The target is the Death-on-curing protein from Micrococcales.

Target sequence: MDRVELEDALEALRARGLQVRDVGLLDSALARPVASAFGLPAYGSLALAAAAQTESIVRNHPLFDGNKRTGLYLLAVFLRLNGLRLVAGNDELYEHIVAVARGDVNLDQSASFIADRVEPWR

Starting nanobody binder, numbered sequentially like the target: DVQLVESGGGVVQPGGSLRLSCVASGYTEGIDDIGWYRQAPGKEREKVAHILLRDFLIYADSAKGRFTISRDESKNTVYLQMNSLRPEDTAAYYCRAELEFTFLDYWGQGTLVTVSS

Folding the sequences together gives this model.
Amino acid sequence: MDRVELEDALEALRARGLQVRDVGLLDSALARPVASAFGLPAYGSLALAAAAQTESIVRNHPLFDGNKRTGLYLLAVFLRLNGLRLVAGNDELYEHIVAVARGDVNLDQSASFIADRVEPWR
Amino acid sequence: DVQLVESGGGVVQPGGSLRLSCVASGYTEGIDDIGWYRQAPGKEREKVAHILLRDFLIYADSAKGRFTISRDESKNTVYLQMNSLRPEDTAAYYCRAELEFTFLDYWGQGTLVTVSS
């Protein structure tokens, strides 16, 4: 499982005109997919790992503005780094992200949403 | 129709530099991903450097620190600056692009790079 590296994310966000408020919060979010507990991966599937990263970005607000857009963007990047791509409409993705940010969708539900909407990236 | 035209390949000595260009045309959607693959004789095609989702740069381990991908939006051109070239970099280099919303990808015809003394 390949994580999004902090330096690469910072460069991409700068290119998109987005300003990071708290680099530590961003790095913490990007580290969730590869987190371990008791010597085992904390997240047992790619979809669950992707959901965890997204949740941290949209709830902990590492940016001054655009945290939801950044959550979606880095979700799409994370999936591509791991050989998958999102196949979903923009409105559907946005509604999902808002629900995650509000706490209306838990981690398992977010992982299921992602898992149902990915296909292999050629 | 979408077309990708590579240029800039050639023969160079080890330690030399080349800049590859990929000019993209014939599309109305935005480009999600664009980048460079290479294929050496008898080997599988491999990723070299890519711009993912418009702004995220990715390099293969063999390219990190030596190659730089960039783009000039005014010219619809993506560049691969290759420095400190090695014989192992000898390959046909292909530009690949994926358009927004179509899930289709397009390939150029390739440009040959030969690194030999």

All structures and binding outcomes here are computed predictions, and none has been measured.

## Step 1: E98V

The binder's E98, in CDR3, forms salt bridges with the target's R80 and R85 and a hydrogen bond to its W121. The change is E98V, and the predicted hold on the target is much looser.

The variant cannot be placed reliably on the target. Valine can form neither kind of side-chain bond, which probably leaves the arginines short of a partner. The starting design remains the baseline.

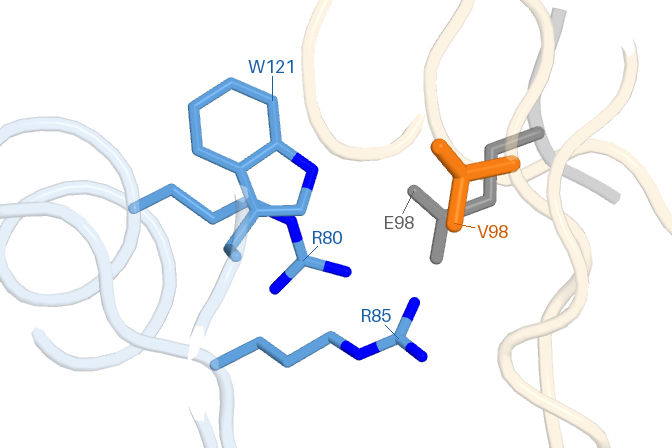
E98V beside target R80, R85 and W121, with the old side chain gray, the new one orange and target residues blue. Each close-up shows one of several predicted models, with close polar atoms joined by dashes; some don't hold up in repeat predictions, and the text doesn't count them.

## Step 2: L53Y+F56K+I58V

In the binder's CDR2, L53 rests against target Y73, A76 and V77, and I58 against target L81. F56 contacts target V4, D8, A12 and V77, and its backbone hydrogen-bonds to Y73. Relative to the baseline, L53Y+F56K+I58V is predicted to weaken the association greatly.

No dependable binding mode emerges. Lysine seems ill suited to this mostly nonpolar patch, though any of the mutations could contribute. All are dropped.

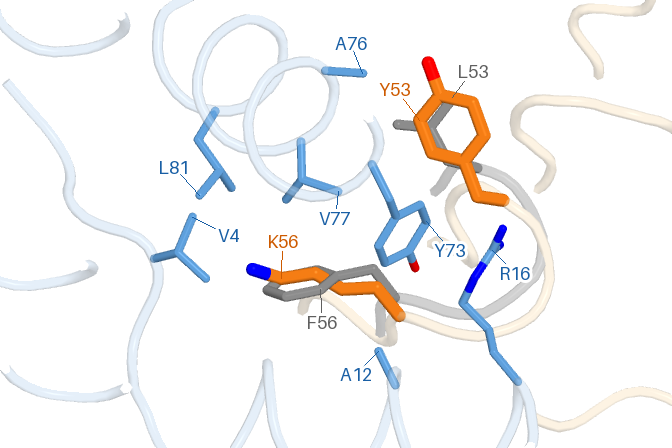
L53Y and F56K, overlaid on the earlier pose, near target V4, A12, Y73 and V77.

## Step 3: L52A+E98D+F103K

The binder's L52 (CDR2) lies against target W121, E98 pairs with target R80 and R85, and F103 (CDR3) covers target R85 and V87. Once L52A+E98D+F103K is made, the binder is expected to grip more tightly than the baseline.

A52 only grazes the target, D98 keeps the hydrogen bond to W121 without the salt bridges, and K103 meets target E119. The binder's Y37, K47 and H50 gain contacts with target W121 or R122, while its D105 loses a salt bridge to R122. Smaller side chains may let the target's tail settle closer, but no single mutation can be credited. This becomes the baseline.

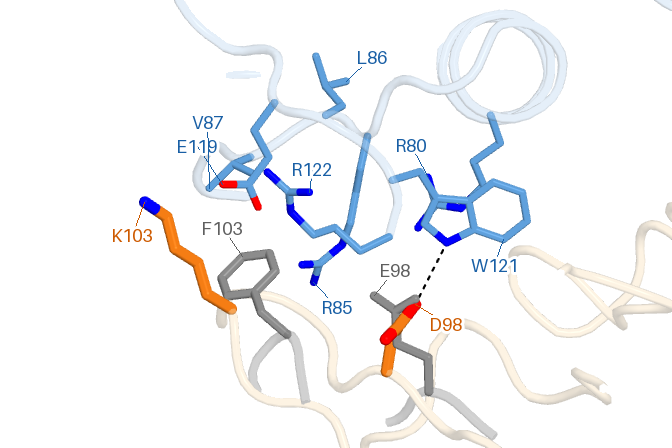
F103K and E98D with target R80, R85, V87, E119 and W121.

## Step 4: D32E+D33S+D55S

In the binder's CDR1, D32 now only brushes target R80, while D33 forms a salt bridge with R80 and a hydrogen bond to W121. D55, in CDR2, pairs with target R16. With D32E+D33S+D55S, the modelled hold is much tighter.

E32 has no lasting contact, S33 skims R80, and S55 hydrogen-bonds to target Y73. The binder's F56 gains target L81 and its I58 gains R80, while its R96 leaves R122. Closer seating of CDR2 may outweigh the lost salt bridges, since exposed ion pairs often contribute little. All three mutations are carried forward.

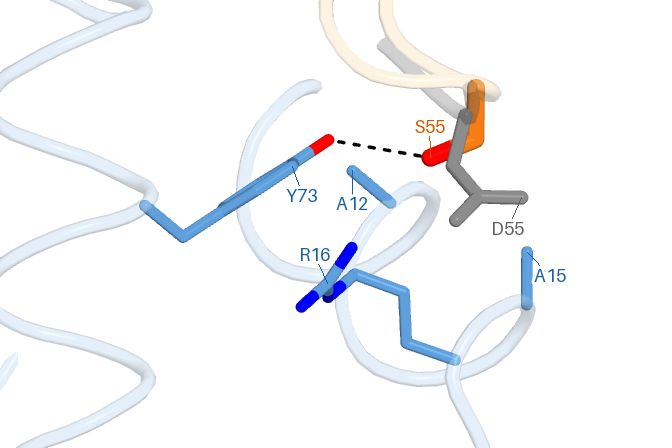
D55S with target A12, A15, R16 and Y73.

## Step 5: H50L

The binder's H50, in CDR2, sits against target W121. H50L is computed to weaken the association sharply relative to the baseline.

The prediction no longer settles on a trustworthy complex. A flat, polar ring may fit against tryptophan in a way that branched leucine cannot. H50 stays.

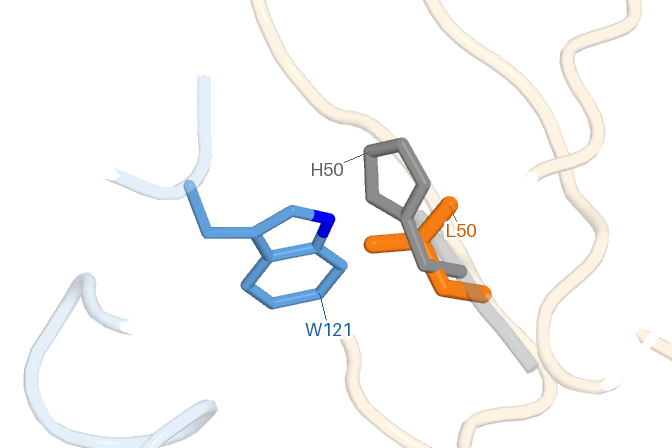
H50L beside target W121.

## Step 6: L53W+S55F+E100L

The binder's L53 contacts target Y73, A76 and V77, S55 hydrogen-bonds to Y73, and E100 (CDR3) grazes target N90. After L53W+S55F+E100L, the binder is predicted to grip far more loosely than the baseline.

The new side chains all find partners on the target: W53 spreads from A12 and R16 to Y73, L74 and V77, F55 meets E11, A12 and A15, and L100 meets Y73 and A76. However, the serine's hydrogen bond is gone and binder F56 loses target L81. The added bulk may shift CDR2 out of its seat. The baseline stands.

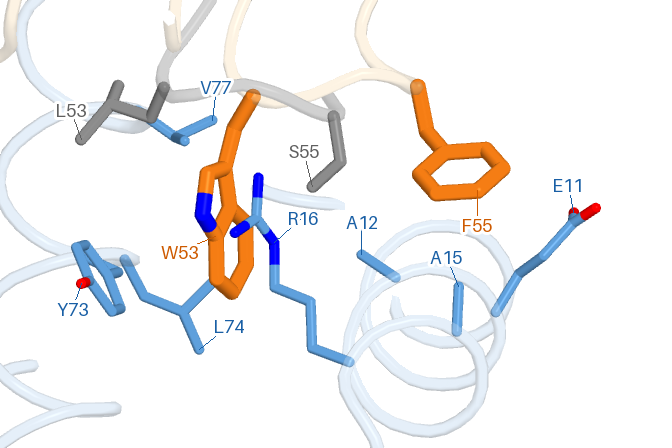
L53W and S55F with target E11, A12, A15, R16, Y73 and V77.

## Step 7: F56M

The binder's F56 lies among target V4, D8, V77 and L81. The change is F56M, and the expected hold is looser.

M56 keeps D8 and V77 and makes a backbone hydrogen bond to target Y73, but misses V4 and L81. Binder S55 also loses its bond to Y73. Despite new salt bridges from CDR3, a flexible chain apparently fills this hollow less well than a broad ring. F56 is retained.

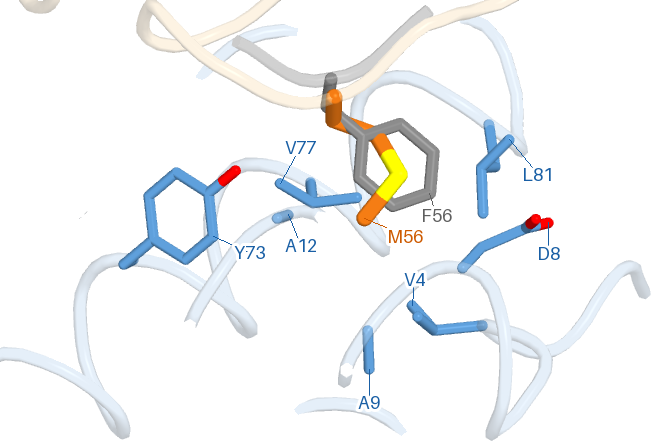
F56M among target V4, D8, Y73, V77 and L81.

## Step 8: F56A

F56A replaces the same binder ring, set against target V4, D8, V77 and L81, with a methyl group. Relative to the baseline, it greatly weakens the predicted association.

No credible docked structure results. Alanine presumably leaves empty the space that methionine partly fills, which points to F56 as an anchor. The mutation is discarded.

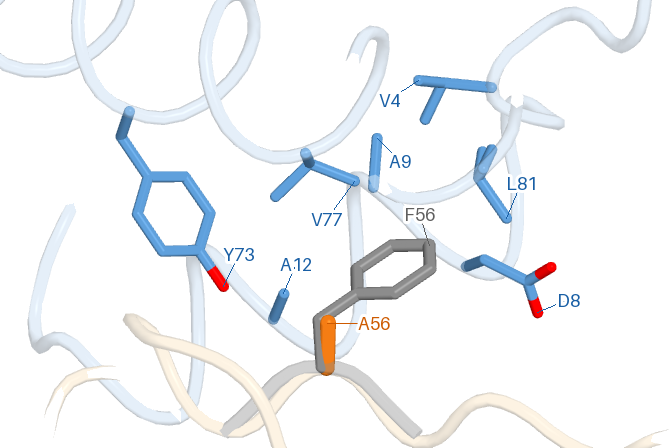
F56A, overlaid on the earlier pose, with target V4, D8, V77 and L81.

## Step 9: E29P

The binder's E29, in CDR1, has no persistent contact with the target. Once E29P is made, the binder is expected to grip more tightly than the baseline.

P29 also stays clear of the target, although binder E100 gains a salt bridge with target R80. Proline may stiffen the loop helpfully, but contacts at this position do not explain the gain. E29P joins the baseline.

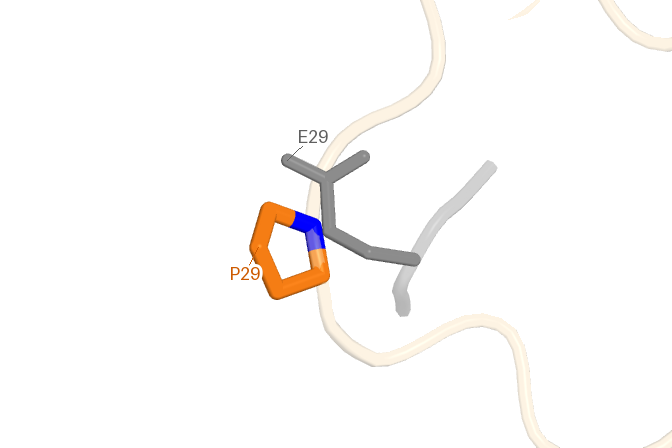
E29P, with no target residue close enough to be drawn.

## Step 10: S33F+F101M+K103Y

The binder's S33 skims target R80, and K103 touches target V87. F101, in CDR3, nestles among target L72, A76, L86 and L93, and its backbone hydrogen-bonds to that of A88. With S33F+F101M+K103Y, the computed hold is much looser.

F33 leans on R80 and Y103 keeps V87. M101 contacts target L72, N90 and L93 but loses A76, L86 and the backbone bond, and CDR2 gives up contacts too. Poorer filling of the F101 pocket is a plausible cause, though it is not isolated. None is kept.

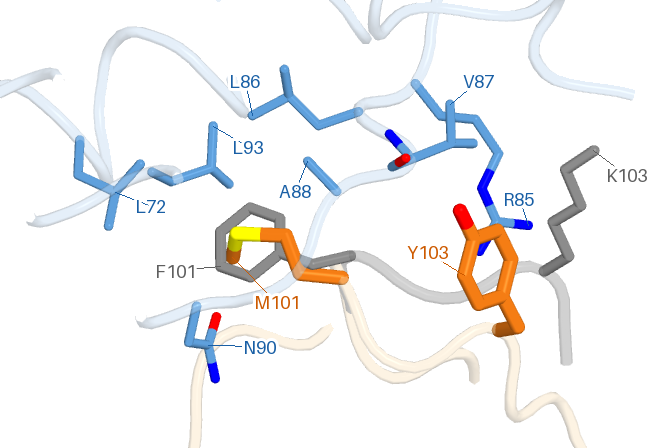
F101M and K103Y with target L72, L86, V87, A88 and L93.

## Step 11: K103P

The binder's K103 rests on target V87. Relative to the baseline, K103P is predicted to weaken the association.

P103 makes only glancing contact with target R85, V87 and E119, and binder E100 loses its salt bridge to R80. Proline lacks lysine's reach and restricts the backbone, so it may reshape CDR3. K103 stays.

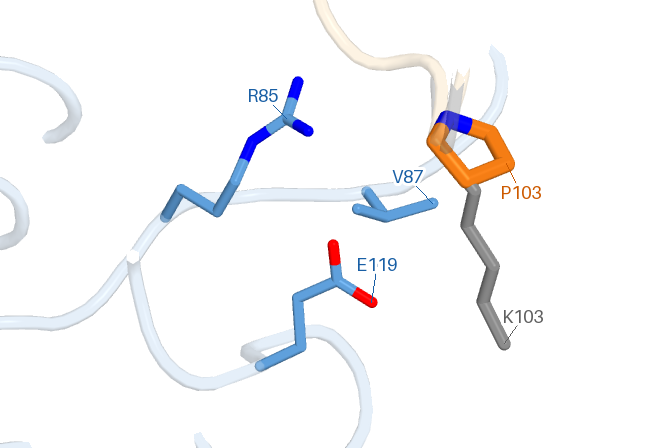
K103P beside target R85, V87 and E119.

## Step 12: F56L+R96W+F101Y

The binder's F56 and F101 occupy their nonpolar sites, around target V77 and L72 respectively, while R96 (CDR3) sits near the like-charged target R85. After F56L+R96W+F101Y, the modelled grip is far looser than the baseline's.

The binder's position becomes uncertain. Leucine removes the ring at 56, and tyrosine may push a hydroxyl into a greasy pocket. Any benefit from relieving the charge repulsion is hidden. The baseline is unchanged.

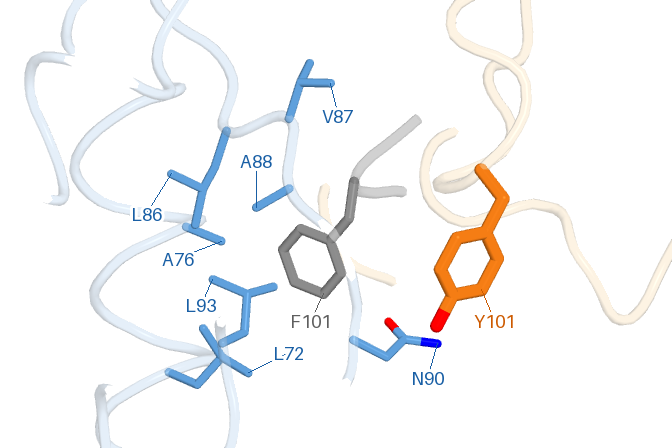
F101Y, overlaid on the earlier pose, with target L72, A76, L86 and L93.

## Step 13: D98R

In the current baseline, the binder's D98 forms salt bridges with target R80 and R85. The change is D98R, and the predicted hold is much looser.

No reliable complex is found. Arginine would bring positive charge up against both target arginines. Together with E98V, this suggests that the position needs an acid, and D98 remains.

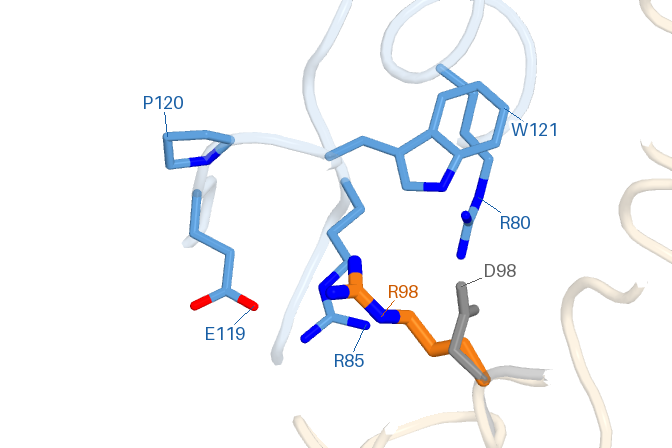
D98R, overlaid on the earlier pose, near target R80, R85 and W121.

## Step 14: S33G+L53R+E100K

The binder's S33 brushes target R80, E100 pairs with that arginine, and L53 lies on target Y73, A76 and V77. S33G+L53R+E100K is expected to weaken the association greatly relative to the baseline.

The variant has no convincing placement. Lysine could repel R80 and arginine could disturb the nonpolar patch, but their effects cannot be separated from glycine's. All are dropped.

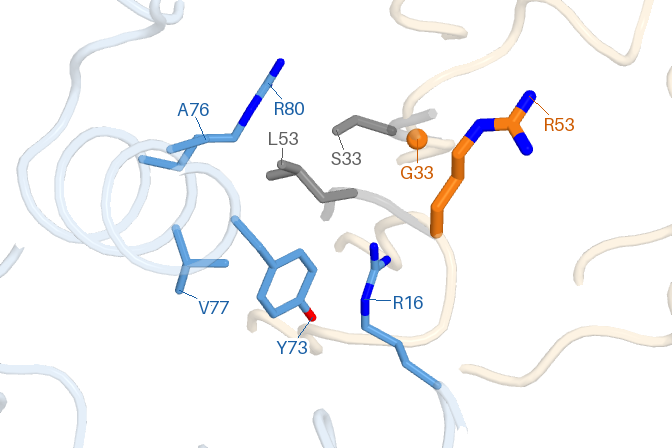
L53R and S33G, overlaid on the earlier pose, with target Y73, A76, V77 and R80.

## Step 15: E100P+F101L+D105Y

In the binder's CDR3, E100 and D105 form salt bridges with target R80 and R85 respectively, and F101 fills its pocket beside target L72. Once E100P+F101L+D105Y is made, the binder is predicted to grip far more loosely than the baseline.

All three new residues merely graze target R85, with Y105 also brushing R122, and binder K103 leaves target V87. The loop appears to slip, losing the pocket and those salt bridges together. The baseline holds.

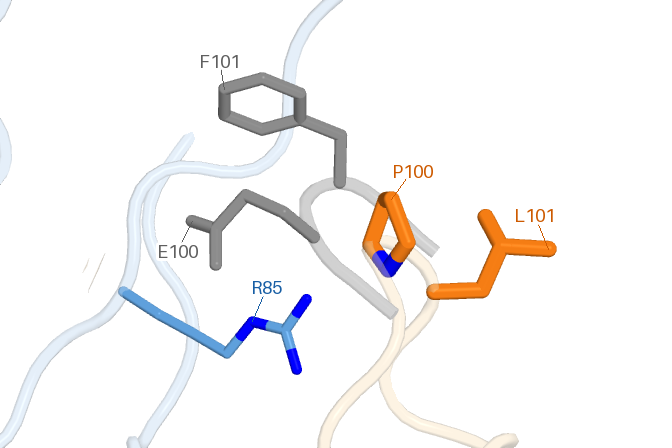
F101L and E100P near target R85, with the old binder overlaid on the new pose.

## Step 16: S33T

The binder's S33 makes only light contact with target R80. With S33T, the computed hold is tighter.

T33 sits firmly against R80, and the binder's framework Y37 gains a hydrogen bond to target W121. The extra methyl group probably fills a small gap while preserving the hydroxyl. S33T enters the baseline.

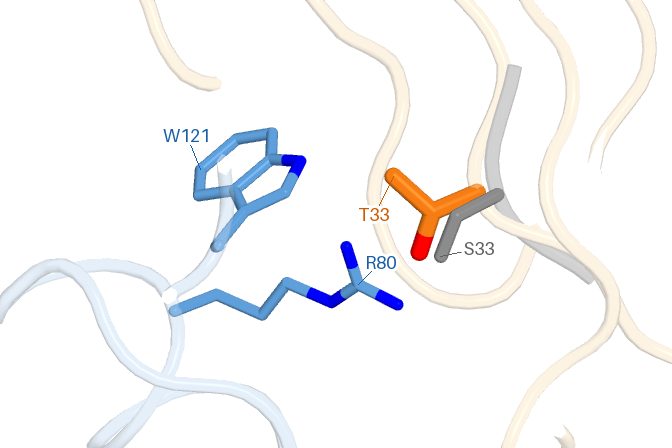
S33T with target R80 and W121.

## Step 17: L53M+F56H+D98M

The binder's L53 contacts target Y73 and A76, F56 spans target V4, D8, A12, V77 and L81, and D98 pairs with target R80 and R85. Relative to the baseline, L53M+F56H+D98M greatly weakens the predicted association.

M53 trades A76 for V77, H56 keeps only D8 and V77, and M98 touches target R80 and W121 without any charge pairing. Binder S55 loses its bond to target Y73. Losing both the nonpolar ring and the acid probably matters, as the earlier single mutations suggest. The variant is set aside.

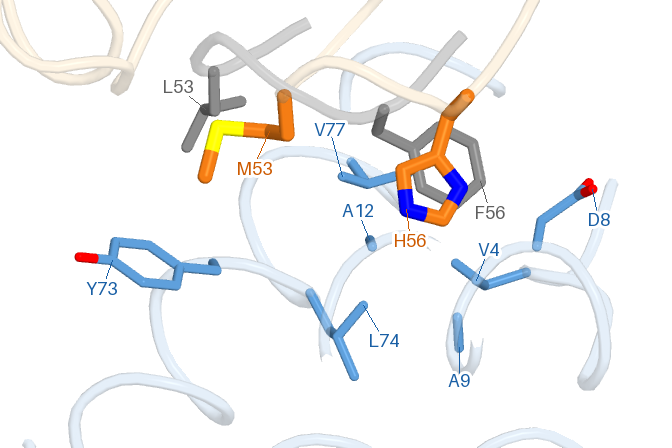
F56H and L53M with target V4, D8, A12, Y73 and V77.

## What the target wants

The best design comes from step 16 and carries E29P+D32E+D33T+L52A+D55S+E98D+F103K. It is predicted to bind far more tightly than the start, with a confidently modelled interface.

Final sequence: DVQLVESGGGVVQPGGSLRLSCVASGYTPGIETIGWYRQAPGKEREKVAHIALRSFLIYADSAKGRFTISRDESKNTVYLQMNSLRPEDTAAYYCRADLEFTKLDYWGQGTLVTVSS

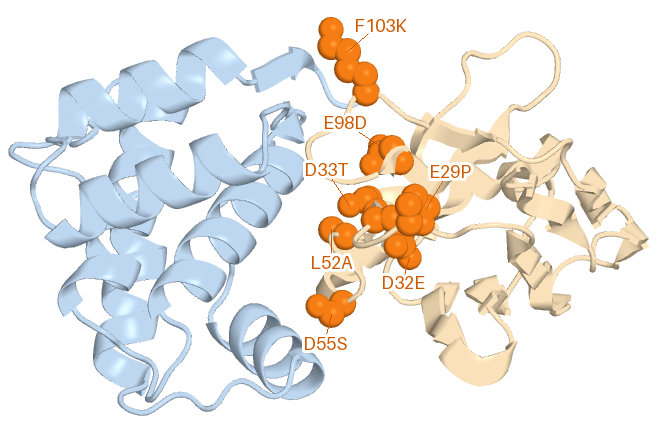
The final complex, with the target pale blue, the binder pale orange and side chains that differ from the start as orange spheres.

The predictions favor phenylalanine at binder position 56, against target V4, A12, V77 and L81, supported by leucine at 53 and a small serine at 55 that bonds to target Y73. They also favor keeping binder F101 among target L72, A76, L86 and L93, although it is only ever changed alongside other residues.

Around the target's R80 and R85, they favor acids at binder positions 98 and 100 and a compact threonine at 33. The target's W121 is best met by binder H50, with Y37 and K47 bonding to the same tail, while binder K103 reaches target V87 and E119. Away from the interface, proline is favored at binder position 29.

The predictions argue against smaller or more polar residues at binder position 56, a nonpolar or positive residue at 98, leucine at 50 and proline at 103. Combinations that add bulk or positive charge to CDR2 also fare poorly, so a snug fit appears to matter more than simply adding contacts.